# Fitting a minibinder to a lipocalin domain

A tryptophan stands out on one strand of this site, alongside hydrophobic strand residues and loops bearing arginines. The target is a lipocalin/cytosolic fatty-acid binding domain-containing protein from placental mammals.

Target sequence: MPAGLQSAVLGVVILVQARMAVQPDLDSQKIVGFWREVGVASDHNLALHTPKRLEGLFLTLNGANLTVKVVYNNSGSCETEKIVGSEMDVSGKFIFPGRRELQVLDTDYEHYAILRVSLHWRGSDFEVLKYFSRSLQDENEPGFWKFRELTADTGLYLVARQGRCAQLLKEVSV

Starting 78-residue minibinder: MKIDPNDYSEKSLDKLLDYLLEETEKDEDGNYVFEFDDDVEIKSDNLEEVKKKAKKEIKNYFAFSPDHLYTVLYEFAQ

Predicted complex (target, then binder):
């Protein structure tokens, strides 16, 4: 009897498990800097008229401490906030006070990043996937097809591109 | 119909907090207490201070996803 009959079955199982892996060896130092929010997808029905919109992030990493400067467009006014979290044992996964999690699902470091934001508040779980770009312009978004595949079974929002507050964040933080 | 989304959200958040605090009484230490989350409490002997602090903490909690805060407020208002 050929000794190789079991290998084909085991090979299939290993390939399926490997395909479920998210980016395993993120270099967290390479995600620092400016990011503009381009796309949002959620497993909740999001309201159309939000009072303020997240437009961008500026990330800095000092040891395990991730500092996130967030910029909002609040009805035409730019507001910023600084939030500090810590990198967990899994590279690219960060925990913030109140069981808030931010995880980098995929990035090429130089053009795009796909992030998962997870919140747990008063017994409810909230998850949102976000597509971020290094660019202020809506052109050549190389990871957008991956974002669309990850969000195929959820609602997908394309955030309107009037990134005045994101532009200010990039200029002030350089 | 000219609705300022920021004003609507502030009024809705005020209503939510009034509802959550409506039966709150002082504890044995003389404080009103709001349970923000498991093991996280906001206390003061002044109920308006509890409400003000709770509003600030709710907004800060949803800093990464303000869309979800608005969804919570919208569902409450239904």
């Amino acid at each position: 009897m050929p000794a190789g009959l079991q290998s084909a079955v085991l090979g299939v199982v290993i390939l399926v498990q490997a395909r479920m892996a998210v980016q395993p060896d993120l270099d967290s130092q390479k995600i620092v800097g400016f990011w503009r929010e381009v796309g949002v997808a959620s497993d909740h029905n999001l309201a159309l008229h939000t009072p303020k919109r997240l437009e961008g992030l500026f990330l800095t990493l000092n040891g395990a401490n991730l500092t996130v400067k967030v910029v909002y467009n609040n009805s035409g006014s730019c507001e910023t906030e600084k939030i500090v979290g810590s990198e967990m044992d899994v590279s690219g996964k960060f925990i913030f006070p109140g069981r808030r999690e931010l995880q980098v699902l995929d990035t090429d470091y130089e053009h795009y990043a796909i992030l998962r934001v997870s919140l747990h508040w008063r017994g409810s779980d909230f998850e949102v996937l976000k597509y971020f770009s290094r660019s202020l312009q809506d052109e050549n978004e190389p990871g957008f097809w991956k974002f669309r595949e990850l969000t195929a079974d959820t609602g997908l929002y394309l955030v309107a591109r009037q990134g005045r507050c994101a532009q200010l964040l990039k200029e002030v933080s350089v | 119909m000219k609705i300022d989304p920021n004003d609507y959200s502030e009024k809705s958040l005020d209503k939510l907090l009034d509802y959550l605090l409506e039966e709150t009484e002082k504890d044995e230490d003389g404080n009103y207490v709001f349970e923000f989350d498991d093991d996280v409490e906001i206390k003061s002997d002044n109920l308006e201070e509890v409400k003000k602090k709770a509003k600030k903490e709710i907004k800060n909690y949803f800093a990464f996803s303000p869309d979800h805060l608005y969804t919570v407020l919208y569902e409450f208002a239904q």

All structures and binding outcomes here are computed, not measured. Each variant mutates the working design, the best binder so far, and its mutations carry forward only if predicted binding improves.

## Phe62 to Met, Tyr70 to Leu

Q: Is this variant predicted to improve on the starting design?

A: No, it is a large step backward. Phe62 originally rests against target Leu119 and Trp121, and Tyr70 against the target loop around Pro51. The variant cannot be placed reliably, suggesting that at least one ring matters.

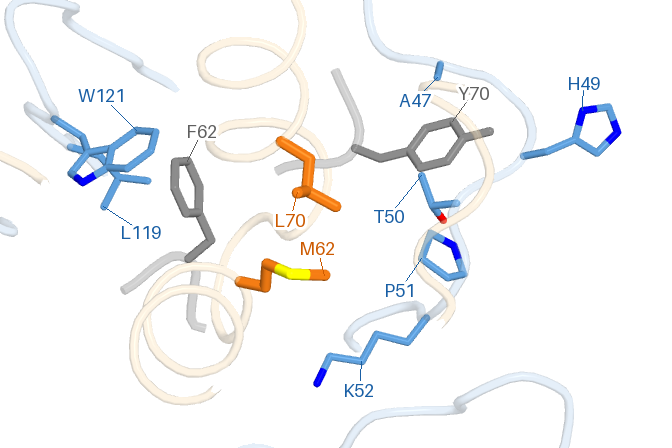
Tyr70 to Leu and Phe62 to Met on the earlier pose, with old side chains gray, new ones orange and target residues, including Pro51 and Trp121, blue. Throughout, dashed lines are the polar contacts of just the one model drawn; the text follows the consensus of the predictions, so the two can differ.

## Phe34 to Asn, Tyr61 to Phe, Asp67 to Phe

Q: Would you keep this variant or drop it?

A: Drop it; predicted binding suffers badly. Beforehand, Phe34 grazes target Arg122, Tyr61 hydrogen-bonds to the target backbone, and Asp67 touches target Leu46. No dependable pose emerges to show which mutation hurts.

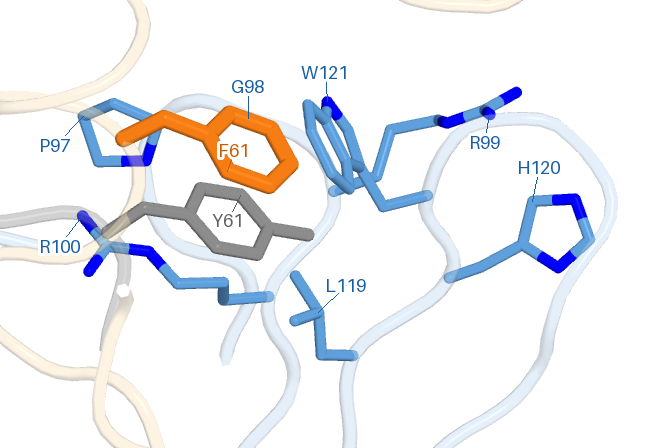
Tyr61 to Phe beside target Gly98 and His120.

## Phe36 to Tyr, Asp67 to Glu, His68 to Leu

Q: How does predicted binding shift, if at all?

A: It shifts upward, making this the working design. The longer Glu67 forms a salt bridge with target Lys130, despite the target's negative Glu37 nearby. Leu68 loses a hydrogen bond to target Ser42 but reaches target Leu119, and Tyr36 adds contact with target Gly98. Any of these could contribute.

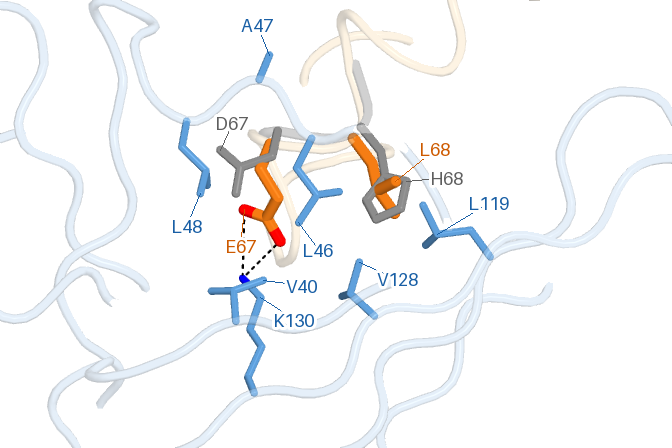
His68 to Leu and Asp67 to Glu near target Leu46, Val128 and Lys130.

## Tyr61 to Trp, Val72 to Ala

Q: If the working design acquires these mutations, which way is binding expected to move?

A: Downward. Trp61 loses tyrosine's hydrogen bonds and its contact with target Leu119, perhaps because the larger ring fits poorly. Ala72 still meets target Trp121 and Phe126, but offers less hydrophobic surface.

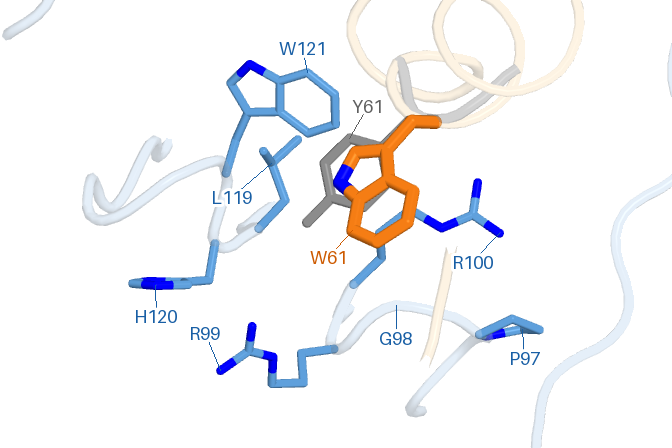
Tyr61 to Trp beside target Arg100 and Trp121.

## Asp38 to Glu, Tyr61 to Phe

Q: Would this variant lose grip on the target?

A: No, its modelled grip tightens, and both mutations stay. Glu38, in a loop, gains a hydrogen bond to the backbone of target Gly123. Phe61 still lies against target Arg100, Leu119 and Trp121, so the lost hydroxyl's bonds to target Gly98 and His120 appear dispensable.

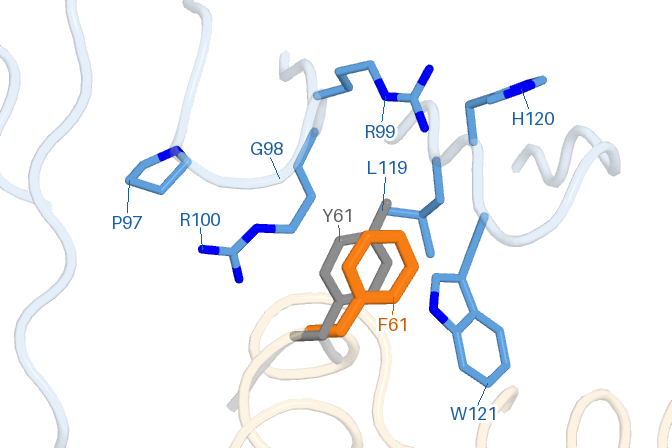
Tyr61 to Phe among target Arg100, Leu119 and Trp121.

## Tyr36 to Phe, Glu38 to Asn

Q: Is this pair a predicted improvement?

A: No, a step backward. Phe36 still touches target Trp121 but loses its backbone hydrogen bond there. The shorter, neutral Asn38 lets go of target Gly123, possibly for lack of reach.

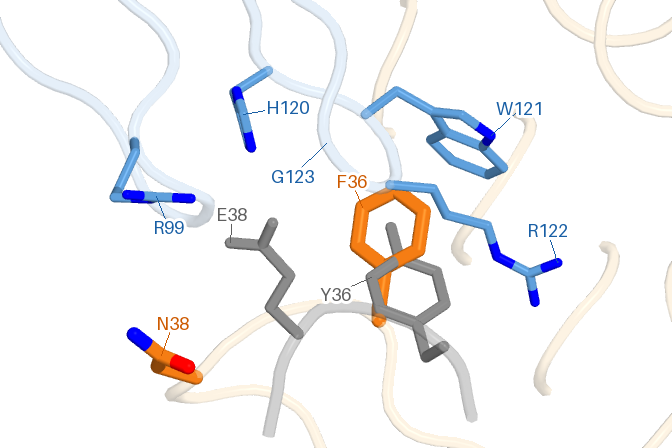
Tyr36 to Phe and Glu38 to Asn near target Trp121 and Gly123.

## Glu10 to Phe, Glu23 to Arg

Q: Are these first-helix mutations worth keeping?

A: No, predicted binding suffers. Phe10 finds no lasting partner, while reversing the charge at position 23 removes a salt bridge to target Arg122, plausibly the costlier change.

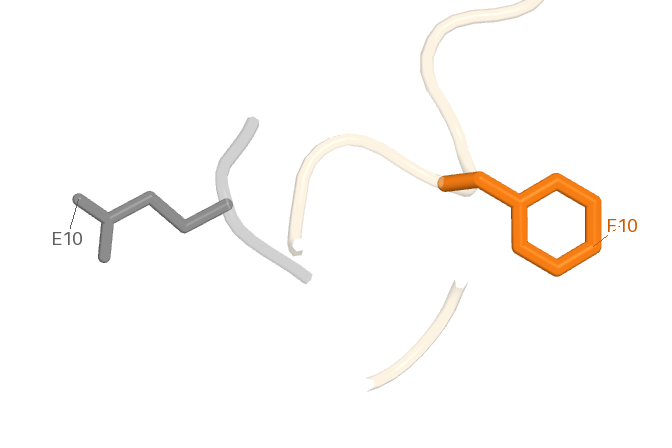
Glu10 to Phe, with the old binder overlaid on the new pose and no target residue close enough to draw.

## Glu38 to Asp, Phe61 to Tyr, Glu67 to Asp

Q: What shift do these reversions bring?

A: Computed binding falls. Tyr61 regains its hydrogen bonds, but Asp38 loses target Gly123, and Asp67 loses target Leu46, Leu48 and Lys130. Aspartate keeps the charge, so length may matter.

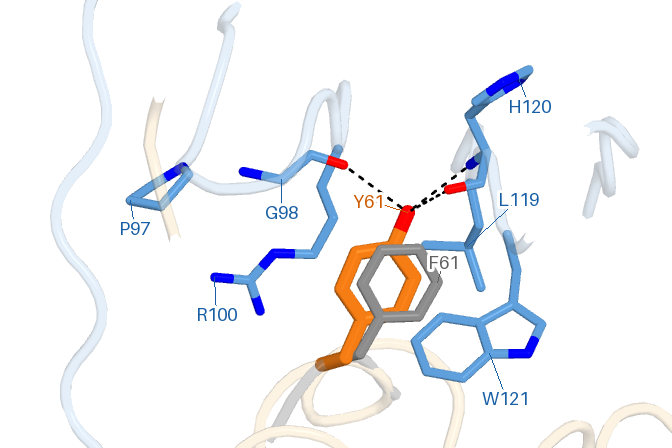
Phe61 to Tyr beside target Gly98 and His120.

## Glu35 to Asp, Glu38 to Tyr, Ser65 to Tyr

Q: Where would these mutations take predicted binding?

A: Sharply downward. Tyr65 makes fuller contact than serine along the target strand from Val117 to Leu119. However, Asp35 and Tyr38 lose hydrogen bonds to target Arg122 and Gly123. New contacts need not mean a net gain.

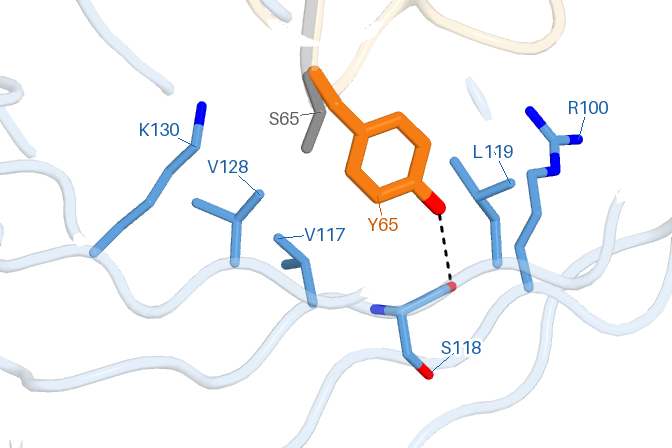
Ser65 to Tyr beside target Val117, Ser118 and Leu119.

## Asp37 to Tyr, Phe76 to Asp

Q: Does the modelled grip loosen with this pair?

A: Yes. Tyr37 touches target Pro97 and Gly98 but forfeits aspartate's salt bridge with target Arg99. Asp76 replaces ring packing against target Trp121 with a hydrogen bond. Together these seem poor trades.

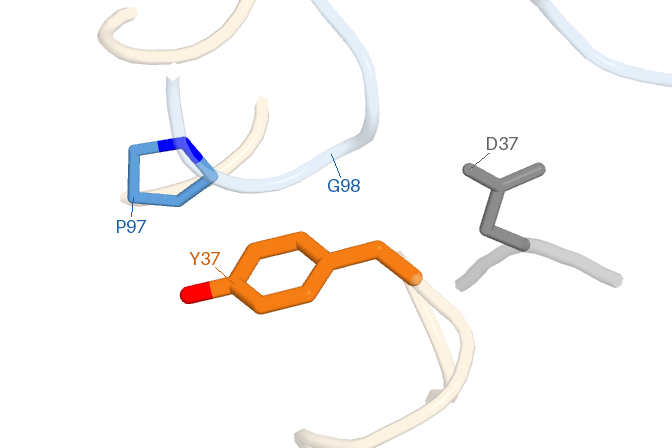
Asp37 to Tyr near target Pro97 and Gly98, with the old binder overlaid on the new pose.

## Phe34 to Leu, Phe64 to Tyr

Q: Is this variant expected to beat the working design?

A: No, it falls far behind. Phe64 occupies a hydrophobic target pocket, where Tyr64 keeps Phe96 and Leu102 but loses Val68 and Val70. Burying a hydroxyl may be costly, though Leu34, which loses a glancing contact with target Arg122, could share the blame.

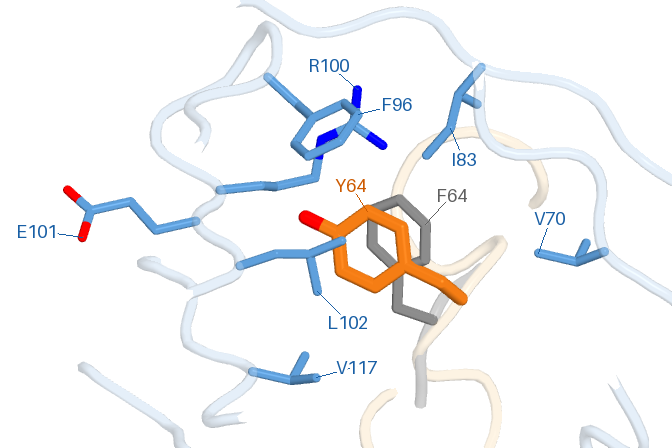
Phe64 to Tyr among target Ile83, Phe96 and Leu102.

## Phe34 to Leu, Glu38 to Arg

Q: Should this pair stay or go?

A: It goes; predicted binding drops steeply. Arg38 loses the bond to target Gly123 and brings positive charge near target Arg99, suggesting repulsion. Leu34 again lacks steady contact and may also be responsible.

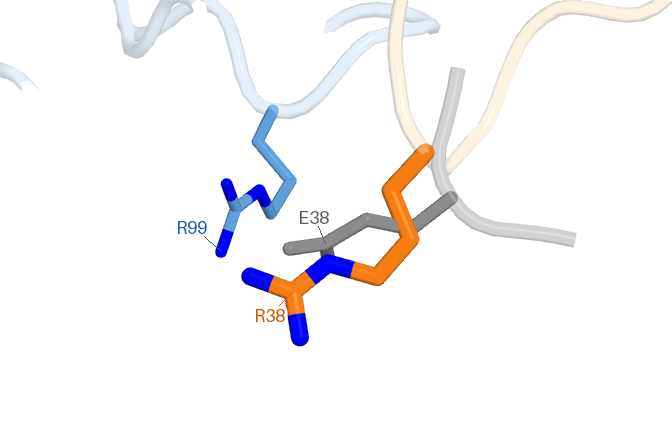
Glu38 to Arg near target Arg99, with the old binder overlaid on the new pose.

## Tyr8 to His, Leu68 to Asn

Q: How does computed binding respond?

A: It declines. His8 keeps target His49 but loses neighbouring Ala47 and Thr50. Asn68 leaves target His44, Leu46 and Val128 for Phe126; a polar amide probably suits that largely hydrophobic patch less well.

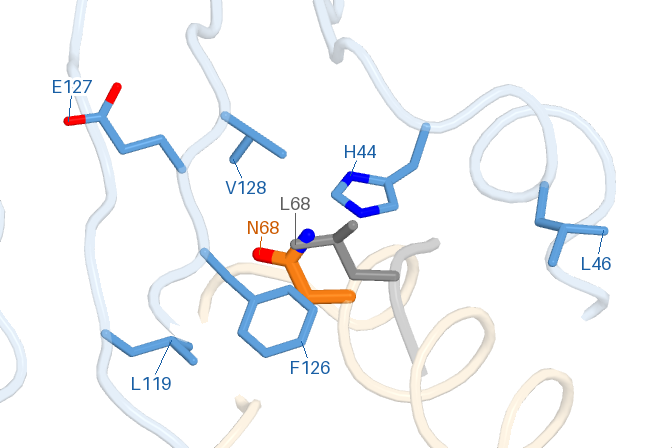
Leu68 to Asn near target Leu46, Phe126 and Val128.

## Ala63 to Gly, Ser65 to Asp, Glu67 to Asp

Q: In which direction would binding move here?

A: Far downward, by prediction. Gly63 lacks the methyl that touches target Ile83 and may slacken the binder's loop. Both aspartates pair with target Lys130, but clustering acids near target Glu37 may outweigh that attraction.

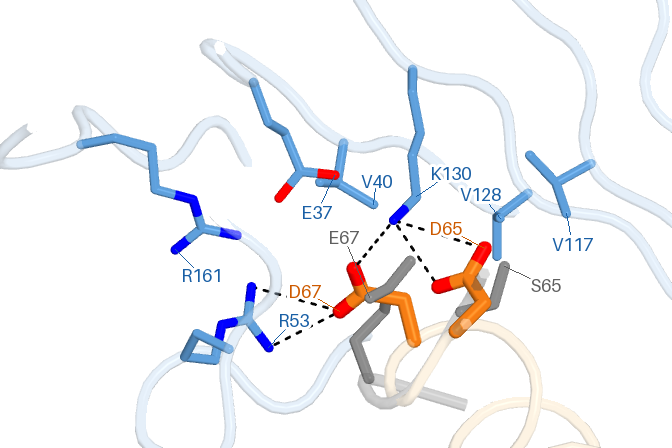
Glu67 to Asp and Ser65 to Asp near target Glu37 and Lys130.

## Asn46 to Ser, Val72 to Ile

Q: Would this variant's hold weaken?

A: No, its predicted hold strengthens, and it becomes the working design. Binder position 46 has no lasting target contact either way. Ile72 keeps target Phe126 but leaves Trp121. Its extra carbon may fit better, though the contacts do not clearly explain the gain.

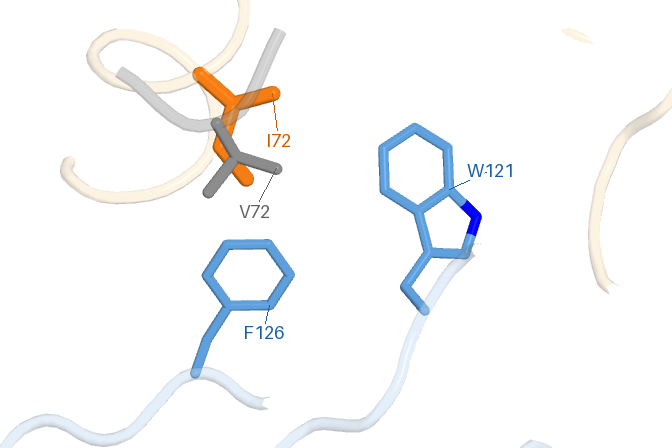
Val72 to Ile beside target Trp121 and Phe126.

## Leu20 to Ile, Ala63 to Val

Q: Do the predictions call this an improvement?

A: No, a setback. Binder position 20 stays peripheral. Val63 retains target Tyr72 and Ile83 and adds Glu81, so its contacts offer no clear cause; branching may strain the loop.

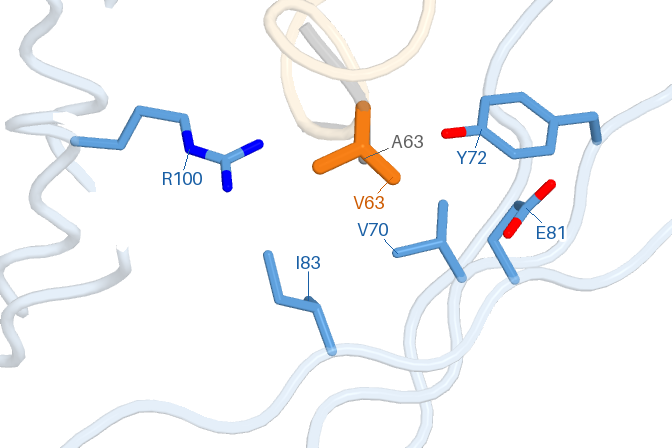
Ala63 to Val among target Tyr72, Glu81 and Ile83.

## Phe61 to Ile, Phe62 to Met, Tyr70 to His

Q: Would you carry this variant forward?

A: No, modelled binding weakens. The pose shifts, Ile61 and Met62 both lose target Trp121, and His70 leaves target Thr50, Pro51 and Lys52 for Leu46. The original rings probably help seat the binder.

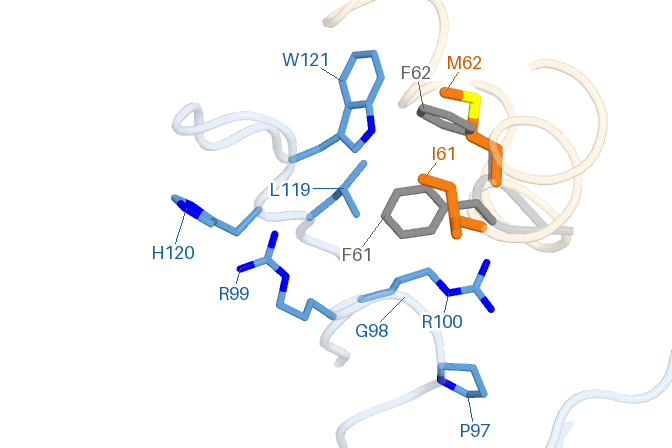
Phe61 to Ile and Phe62 to Met near target Leu119 and Trp121.

## Glu35 to Asp, Phe61 to Tyr, Glu67 to Asp

Q: What happens to predicted binding?

A: It falls sharply. Asp35 slips away from target Arg122, and Asp67 loses the salt bridge to target Lys130. Tyr61's restored hydrogen bonds apparently cannot compensate.

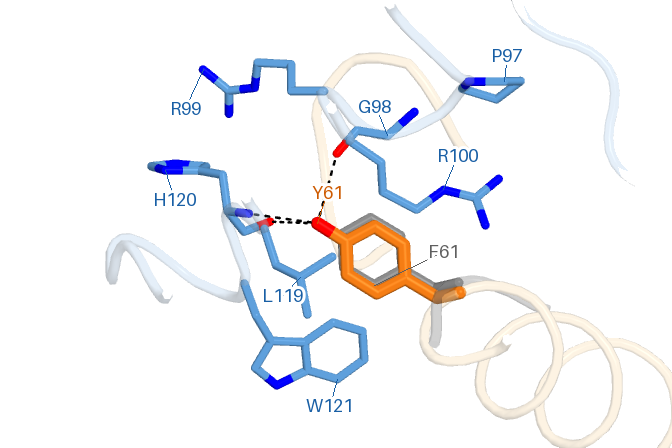
Phe61 to Tyr near target Gly98, Arg100 and His120.

## What this target wants

The best design overall combines Phe36 to Tyr, Asp38 to Glu, Asn46 to Ser, Tyr61 to Phe, Asp67 to Glu, His68 to Leu and Val72 to Ile. It is predicted to bind far better than the start, with a confidently modelled interface.

Final sequence: MKIDPNDYSEKSLDKLLDYLLEETEKDEDGNYVFEYDEDVEIKSDSLEEVKKKAKKEIKNFFAFSPELLYTILYEFAQ

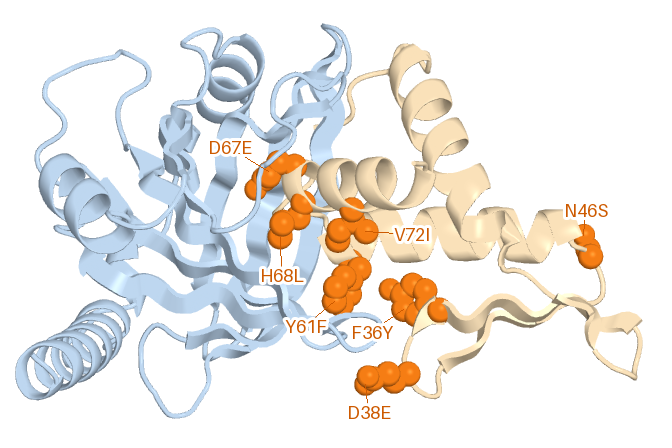
The final complex, with the target pale blue, the binder pale orange and side chains that differ from the start as orange spheres.

Because mutations always arrive together, single-position lessons are inferences. The predictions favor a hydrophobic centre: binder Phe64 in the pocket around target Phe96, binder Phe61 and Phe62 against target Leu119 and Trp121, and binder Tyr70 by target Pro51. The binder's small Ala63, aliphatic Leu68 and Ile72, and aromatic Tyr36 support it.

They also favor acids that reach the target's basic residues: binder Glu23 to target Arg122, binder Asp37 and Glu38 to target Arg99, and binder Glu67 to target Lys130.

In the binder, they argue against shortening Glu35, Glu38 or Glu67, reversing interface charges, adding polarity at 64 or 68, enlarging 61 or 63, and removing the rings at 62 and 70. They favor keeping Phe34 too, although it only grazes the target.